# Side-chain edits in a minibinder against single-stranded DNA-binding protein

The binder covered a surface of single-stranded DNA-binding protein made up of a short helix and the strands and loops beside it, where exposed aromatic rings lay among charged and polar groups. All structures and binding effects described here were computed, and none was measured in a laboratory.

Target sequence: MGLFHRGDAMLNKVILVGNLTADPEVKATPKGTYVANIGLATNTYMGKDEEGKAKQETEFHRLVAFGKLAEFAGQFLQKGRAVYAEGRLRTSSWEDTAGLKRSRTEVVLEDLKFVGAKPHETAA

Starting binder, 88 residues: GPPLSREEAIERFRREAERLARAGDAEGLRRAFRRAAERNPLLLMDLASVRFRVLAKYGGGRIPKRLNSSEDAEWFERMQREAERLSQ

Co-folded model of the target and the binder:
Amino acid sequence: MGLFHRGDAMLNKVILVGNLTADPEVKATPKGTYVANIGLATNTYMGKDEEGKAKQETEFHRLVAFGKLAEFAGQFLQKGRAVYAEGRLRTSSWEDTAGLKRSRTEVVLEDLKFVGAKPHETAA
Amino acid sequence: GPPLSREEAIERFRREAERLARAGDAEGLRRAFRRAAERNPLLLMDLASVRFRVLAKYGGGRIPKRLNSSEDAEWFERMQREAERLSQ
């Protein structure tokens, strides 16, 4: 990326506390590095809607972990587990088989920890 | 005497884990991992990585890769707290 010269300060940080939506999916790359795909749900109280009802929003995040974090995830995490997750946004782009441009934004994990809570109660 | 270096502690566990994985000794490996981590809490993530890689290479599906029972999760959380305390 050649948009900025040395000396510019840029920030790309995401911090999430939420619950796993499924067991992590872990696989090895051809280079022997492990990659984990992790779904995380966060539920945020958003005030009230126009009708005065409590407004909650569940957001689903795609997390990707590499190396030791992927290996940790594959051994110790499971659907419903509460975690603290920290990383950076990364957007990938490609063309599908129909020639359409597609993109996907994921959080590339830099840290992942248990937070000791019971699985979060999501809107039932 | 002086404590084992980080590298020596990790290598000791790696050798034991390989032996246990080849033997298909799931409970032995679980205990060895936990003892190694309890002895060296700051190495928790490194030792977990060793366990993972040993099982990927030598386990052959005979030992469950996951260590995620309620008791295991509680233990791991305590170890993360201990590691954090020691890093202050």
């Amino acid at each position: 990326m050649g948009l900025f010269h040395r000396g510019d300060a840029m920030l790309n940080k995401v911090i999430l506390v939420g619950n796993l939506t499924a067991d992590p999916e872990v696989k090895a790359t051809p280079k022997g590095t492990y990659v984990a795909n992790i779904g995380l749900a966060t539920n945020t109280y958003m005030g009230k809607d126009e009708e005065g009802k409590a407004k909650q929003e569940t957001e689903f995040h795609r997390l990707v972990a590499f190396g030791k974090l992927a290996e940790f995830a594959g051994q110790f995490l499971q659907k419903g587990r509460a975690v603290y997750a920290e990383g950076r946004l990364r957007t990938s782009s490609w063309e599908d088989t129909a020639g359409l441009k597609r993109s996907r934004t994921e959080v590339v994990l830099e840290d992942l920890k248990f937070v000791g809570a019971k699985p979060h109660e999501t809107a039932a | 005497g002086p404590p084992l270096s980080r590298e020596e502690a990790i290598e000791r566990f790696r050798r034991e884990a390989e032996r246990l994985a080849r033997a298909g000794d799931a409970e032995g490996l679980r205990r060895a991992f936990r003892r190694a981590a309890e002895r060296n809490p700051l190495l928790l993530m490194d030792l977990a990585s060793v366990r993972f890689r040993v099982l990927a290479k030598y386990g052959g599906g005979r030992i469950p890769k996951r260590l995620n029972s309620s008791e295991d999760a509680e233990w791991f959380e305590r170890m993360q707290r201990e590691a954090e305390r020691l890093s202050q």

The binder's third helix lay against the target helix bearing Lys68, Glu71, Phe72, Gln75 and Phe76. The following binder loop reached target Asp23 and Gln78, and the fourth helix met the target strand around Phe114. Every edit was made to the binder, and each variant was compared with the incumbent, the best design up to that point.

## M45K, D46E and Q80D

This variant ranked far lower than the starting design and had no reliable bound model. Binder Met45 had packed against target Phe72, Asp46 had formed a salt bridge with target Lys68, and Gln80 had hydrogen-bonded to the backbone of target Phe114. Lysine brought a charge to an aromatic contact, and aspartate lacked glutamine's hydrogen-bond donor, but the effects could not be separated.

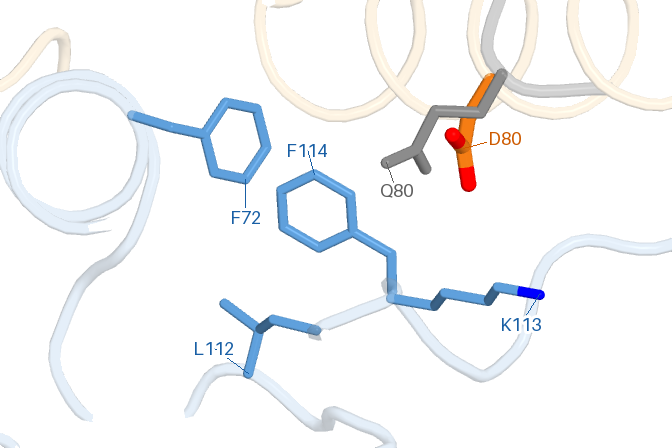
Q80D near target Phe72, Leu112, Lys113 and Phe114, with the old side chain gray, the new one orange and target residues blue. The close-ups each come from a single predicted structure, whose polar contacts are dashed; the text goes by what most predictions agree on, which may be fewer bonds.

## K65T

The calculation disfavored K65T. Binder Lys65, in the loop, had only grazed target Gln75, and threonine was similarly remote from target Val26 and Gly74. The cost may have been indirect, since hydrogen bonds disappeared from binder Arg51 to target Gln75 and from binder Arg66 to the backbone of target Leu77.

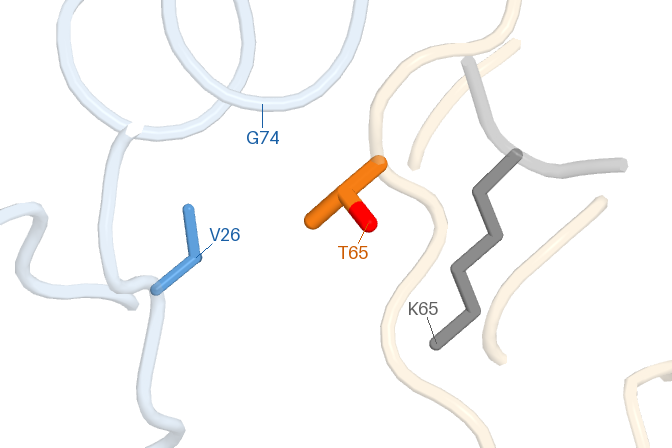
K65T near target Val26 and Gly74, with the old binder superimposed on the new pose.

## F52D, K65T and R66Y

Together these edits were predicted to destabilize the complex severely, leaving its arrangement uncertain. Binder Phe52, on the third helix, had rested against target Tyr34, Glu71 and Gln75, while Arg66 had contacted target Asp23 and Leu77. Replacing a ring with an acid next to Glu71 was a plausible liability, though it was never tested alone.

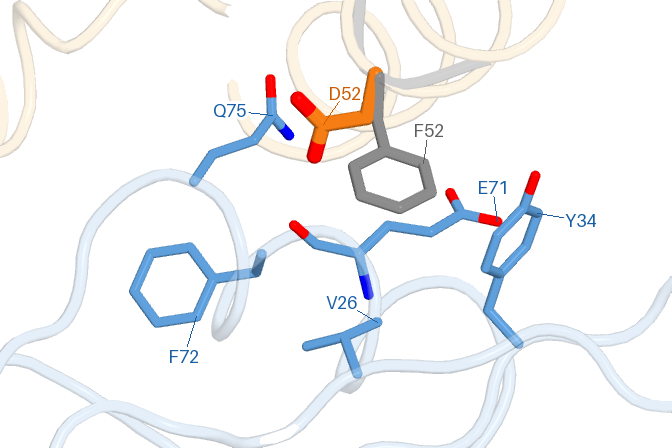
F52D on the earlier design's pose, near target Tyr34, Glu71 and Gln75.

## A48E, R51Y and E77F

The variant ranked much lower, and no dependable pose emerged. The backbone of binder Ala48 and the side chain of Arg51 had both hydrogen-bonded to target Gln75. Binder Glu77, on the fourth helix, had packed on target Phe114 and bonded to the Gly116 backbone. Crowding or lost polar contacts could have accounted for the result.

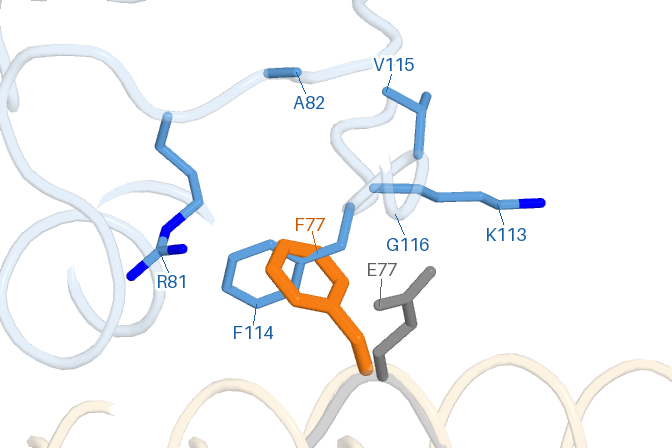
E77F on the earlier design's pose, near target Arg81, Phe114, Val115 and Gly116.

## M45Q, D46F and Q80L

This combination was strongly disfavored by the calculation and could not be placed reliably on the target. It put a polar amide beside target Phe72, removed the acid paired with target Lys68, and replaced the amide bonded to the target Phe114 backbone with a hydrocarbon. Any of these mismatches might have contributed.

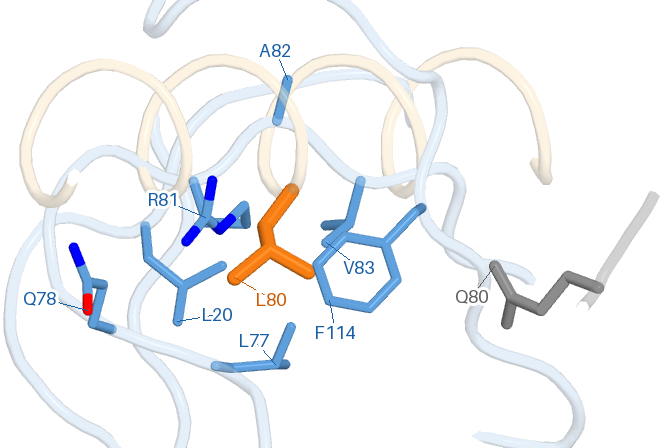
Q80L on the earlier design's pose, with target Leu77, Gln78, Arg81 and Phe114.

## L67R, F76N and E77A

These edits left the ranking essentially unchanged, and the incumbent stayed. Binder Leu67 had made a backbone hydrogen bond with target Gln75 and packed on target Phe76, whereas arginine only brushed target Gln78. On the fourth helix, Asn76 kept contact with target Phe76 and Phe114 but lost Phe72, and Ala77 hardly reached the target. New packing of binder Met45 on target Leu69 and binder Ala73 on target Arg81 may have compensated.

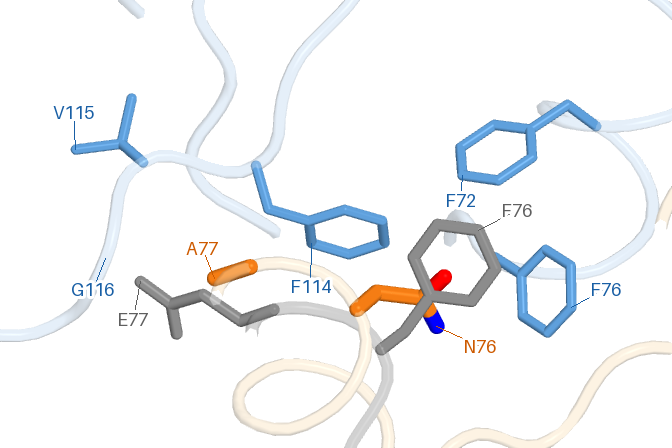
F76N and E77A near target Phe72, Phe76, Phe114 and Gly116.

## F33I, M45L and A56S

This variant ranked higher and became the incumbent, carrying all three edits forward. Binder Phe33, on the second helix, had packed on target Phe76, but isoleucine made no persistent target contact. Leu45 preserved nonpolar packing on target Phe72, and Ser56, like alanine, was marginal to target Tyr34. Binder Gln80 gained a hydrogen bond to the target Leu112 backbone, Asn68 gained one to the target Leu77 backbone, and Ala73 packed on target Arg81. The binder may have seated better overall, but no single edit could be credited.

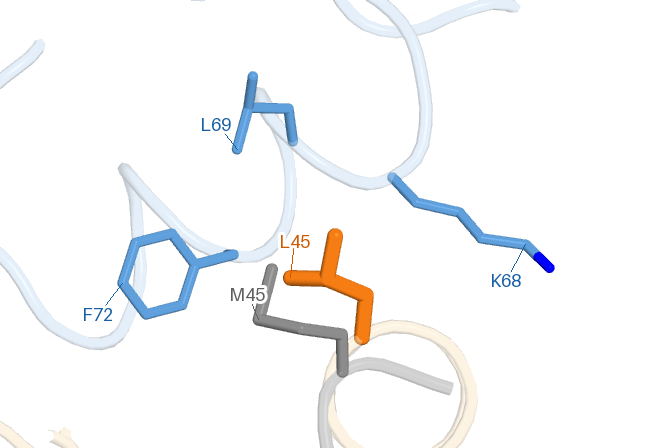
M45L beside target Lys68, Leu69 and Phe72.

## A48Q

A48Q alone was predicted to destabilize the complex greatly, and no trustworthy pose remained. Binder Ala48 had bonded to target Gln75 through its backbone, which glutamine could also have offered in principle. The larger side chain probably obstructed the close approach of the helices, as glutamate may have done earlier.

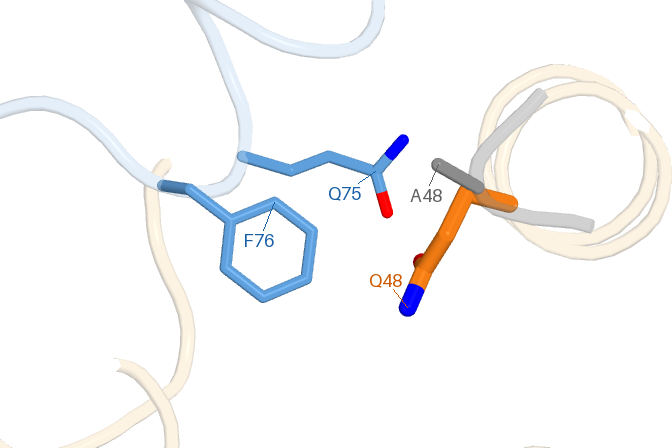
A48Q beside target Gln75 and Phe76.

## L45Y, R51K and E77D

The calculation heavily disfavored this set and gave no credible bound arrangement. Tyrosine added bulk where binder Leu45 had met target Phe72, and lysine removed the guanidinium group that had bonded to target Gln75. Aspartate shortened a side chain that had packed on target Phe114 and Ala117. The individual costs were unresolved.

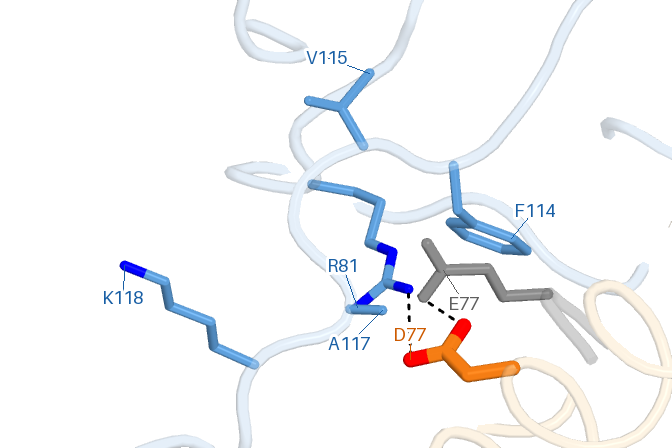
E77D near target Arg81, Phe114, Val115 and Ala117.

## S49A

The S49A variant ranked far below the incumbent. Alanine on the third helix still packed against target Lys68, but lacked the hydroxyl that had hydrogen-bonded to target Glu71. Binder Asn68 also lost contacts with target Phe76 and Leu77. The hydroxyl therefore appeared to help position the binder against the target helix.

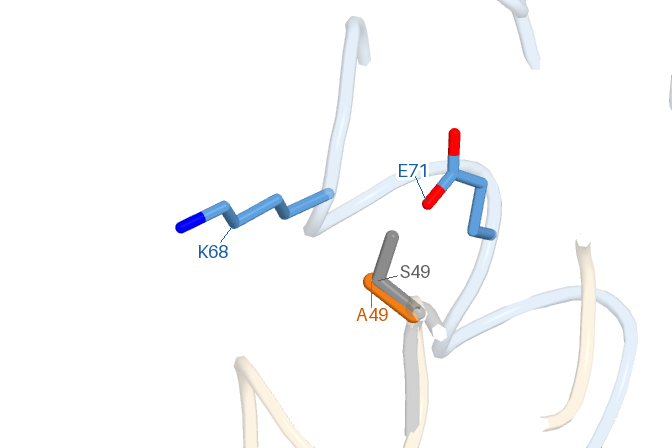
S49A beside target Lys68 and Glu71.

## L67T

L67T was predicted to destabilize the complex. Threonine kept the loop's backbone hydrogen bond with target Gln75 and added another bond to that residue's backbone, but lost leucine's packing on target Phe76. Binder Asn68 and Ala73 also lost contacts with target Arg81. The extra polar bond apparently did not offset these changes.

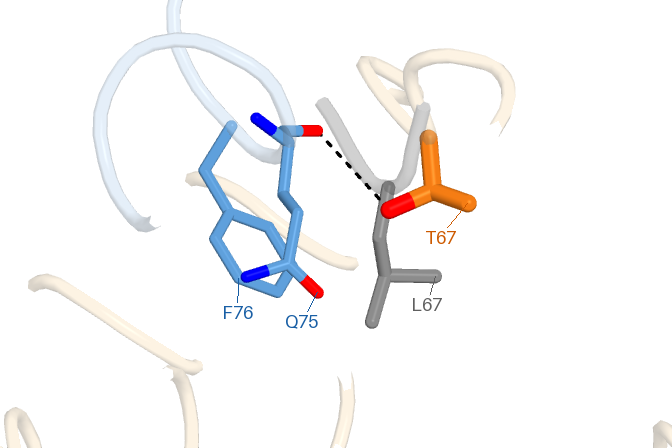
L67T beside target Gln75 and Phe76.

## L67A

With alanine at the same position, the design ranked much lower. Contacts with target Gln75 and Phe76 both survived, so they did not explain the loss. Neighboring binder Asn68, however, lost interactions with target Phe76, Leu77 and Gln78. A longer side chain may have supported the loop, consistent with arginine having been tolerated in an earlier combination.

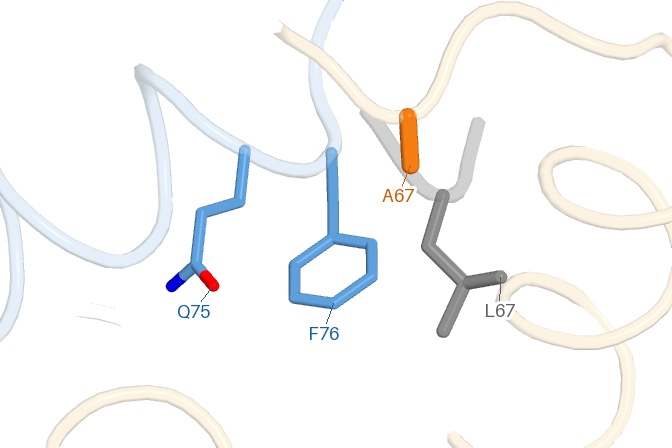
L67A beside target Gln75 and Phe76.

## R66Y, E74R and F76H

This variant was strongly disfavored by the calculation. Binder Tyr66 lost arginine's salt bridge with target Asp23 and took over the backbone bond with target Gln75 from binder Leu67, suggesting a shifted loop. Binder Arg74 lost glutamate's packing on target Ala117, and His76 touched target Phe72 and Phe114 but no longer target Phe76. No edit's share was isolated.

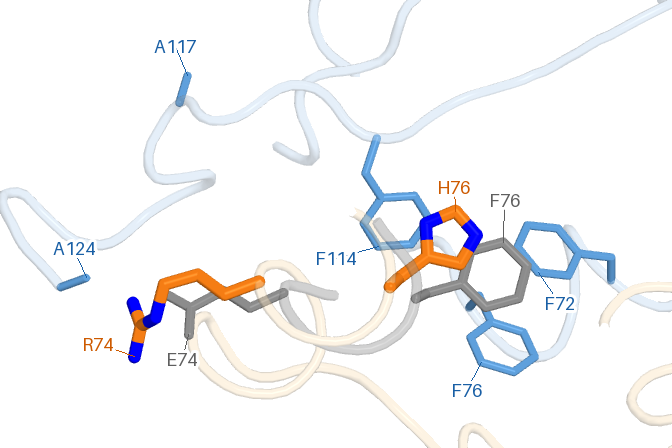
F76H and E74R with target Phe72, Phe76, Phe114 and Ala117.

## D46N

A large destabilization was predicted for D46N, with no well-defined pose. Asparagine nearly matched aspartate in shape but lacked the charge needed for the salt bridge with target Lys68. That pairing was probably important, although the earlier variant containing glutamate showed that an acid here could not guarantee a good outcome.

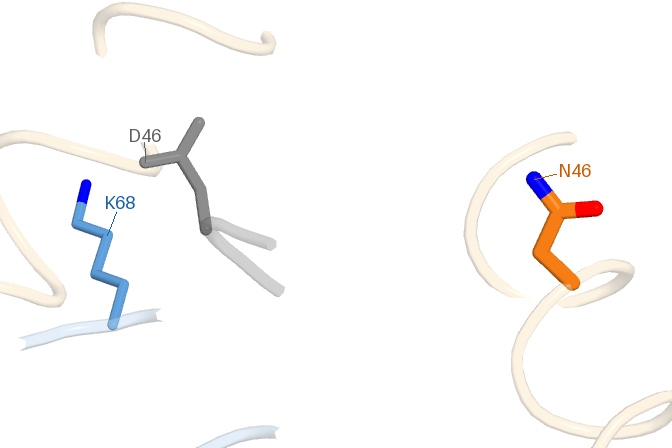
D46N on the earlier design's pose, beside target Lys68.

## Q80V

Q80V dropped the design far down the ranking. Binder Gln80 had hydrogen-bonded to the backbone of target Leu112 and Phe114 and packed on Lys113, whereas valine made no lasting contact. The strand's exposed backbone apparently called for a long side chain ending in an amide, which aspartate and leucine had also lacked.

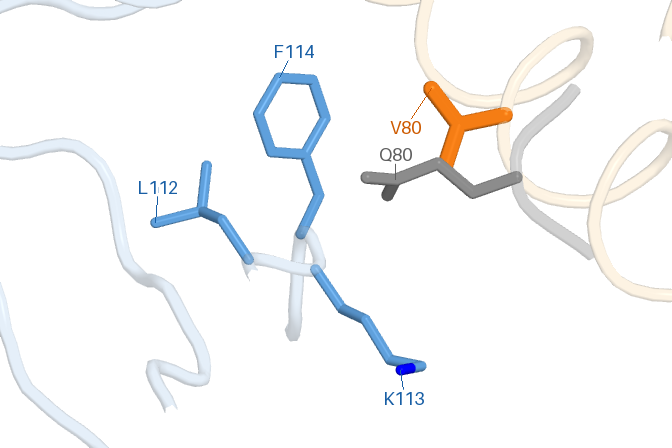
Q80V near target Leu112, Lys113 and Phe114.

## A73W, E74V and E77D

The calculation disfavored these fourth-helix edits. Binder Trp73 packed on target Arg81 and Phe114, as alanine had, so its bulk brought no new partner. Val74 and Asp77 both lost contact with target Ala117, although Asp77 still touched target Phe114. Reduced coverage of this edge was a possible cause.

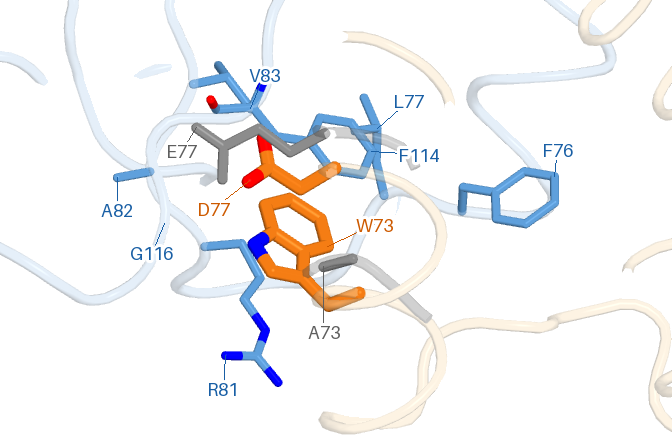
A73W and E77D near target Arg81, Phe114 and Gly116.

## A48P, R66Q and F76V

The variant ranked far lower and yielded no reliable complex. Proline could have distorted the third helix where it met target Gln75. Glutamine removed the charge paired with target Asp23, and valine shrank the side chain facing target Phe72, Phe76 and Phe114. This result alone could not distinguish among them.

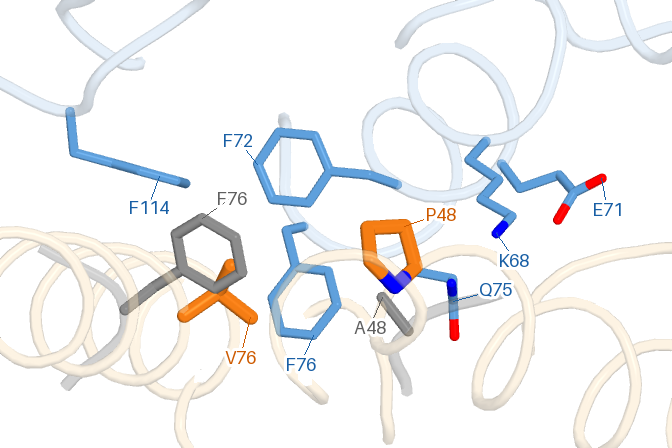
F76V and A48P on the earlier design's pose, near target Phe72, Gln75, Phe76 and Phe114.

## F76V

On its own, F76V was predicted to stabilize the complex, and it was carried forward in a new incumbent. Valine still packed against target Phe72, Phe76 and Phe114. Binder Leu44 gained contact with target Phe72, Ile63 with target Tyr34 and Arg66 with target Gln75, while Asn68 lost contacts with target Phe76 and Leu77. A compact nonpolar side chain may have let the surfaces settle closer. The preceding loss thus probably arose from A48P, R66Q or their combination with it.

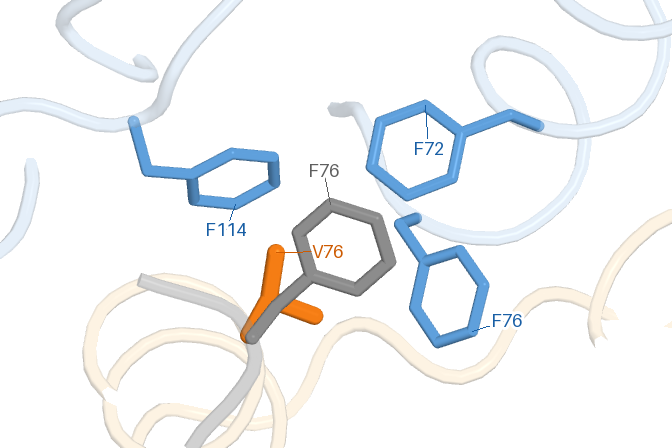
F76V among target Phe72, Phe76 and Phe114.

## R66N

R66N made no appreciable difference to the ranking and was not retained. Binder Arg66 had formed a salt bridge with target Asp23 and hydrogen bonds to the backbone of target Pro24, Gly74 and Leu77. Asparagine merely skimmed target Gly74 and Gln75. New packing of binder Ala48 on target Phe72 and Asn68 on target Phe76 may have compensated, or the arginine contributed less than its contacts suggested.

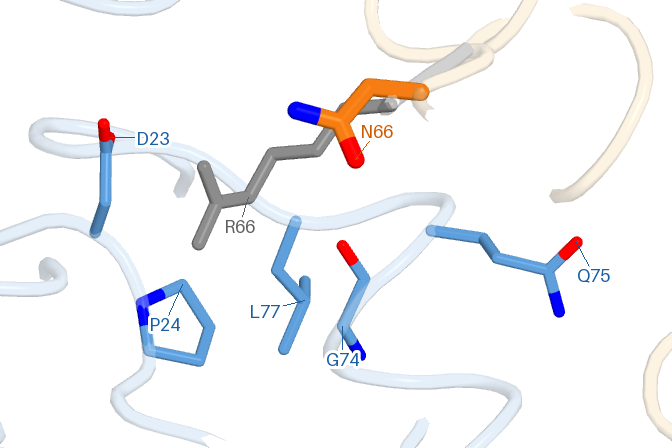
R66N near target Asp23, Pro24, Gly74, Gln75 and Leu77.

## The resulting design

The best design carried F33I, M45L, A56S and F76V. It ranked far higher than the starting design, and its interface was predicted with confidence.

Final sequence: GPPLSREEAIERFRREAERLARAGDAEGLRRAIRRAAERNPLLLLDLASVRFRVLSKYGGGRIPKRLNSSEDAEWVERMQREAERLSQ

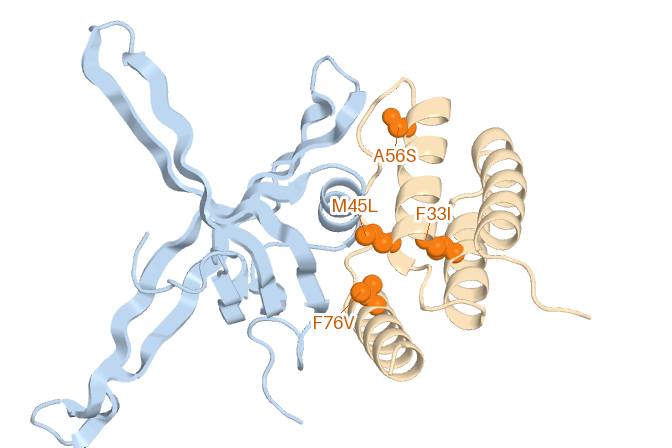
The final complex, with the target pale blue, the binder pale orange and side chains differing from the start as orange spheres.

## What the target wanted from a binder

Along the target helix, the predictions favored binder Asp46 opposite target Lys68, a serine hydroxyl at position 49 for target Glu71, and a small alanine at position 48 beside target Gln75. At the target strand they favored binder Gln80, whose amide reached the backbone of Leu112 and Phe114.

The target's aromatic patch of Phe72, Phe76 and Phe114 was best served in the models by moderate nonpolar side chains: binder Val76, Leu67 and Leu45, the last supported only as part of a combination. Binder Arg51 and Phe52 also met target Gln75, but neither was edited alone. Binder Arg66 proved replaceable by asparagine despite its extensive contacts.

The predictions argued against enlarging binder position 48, neutralizing Asp46, removing the Ser49 hydroxyl or the Gln80 amide, shortening Leu67, and replacing Lys65 with threonine.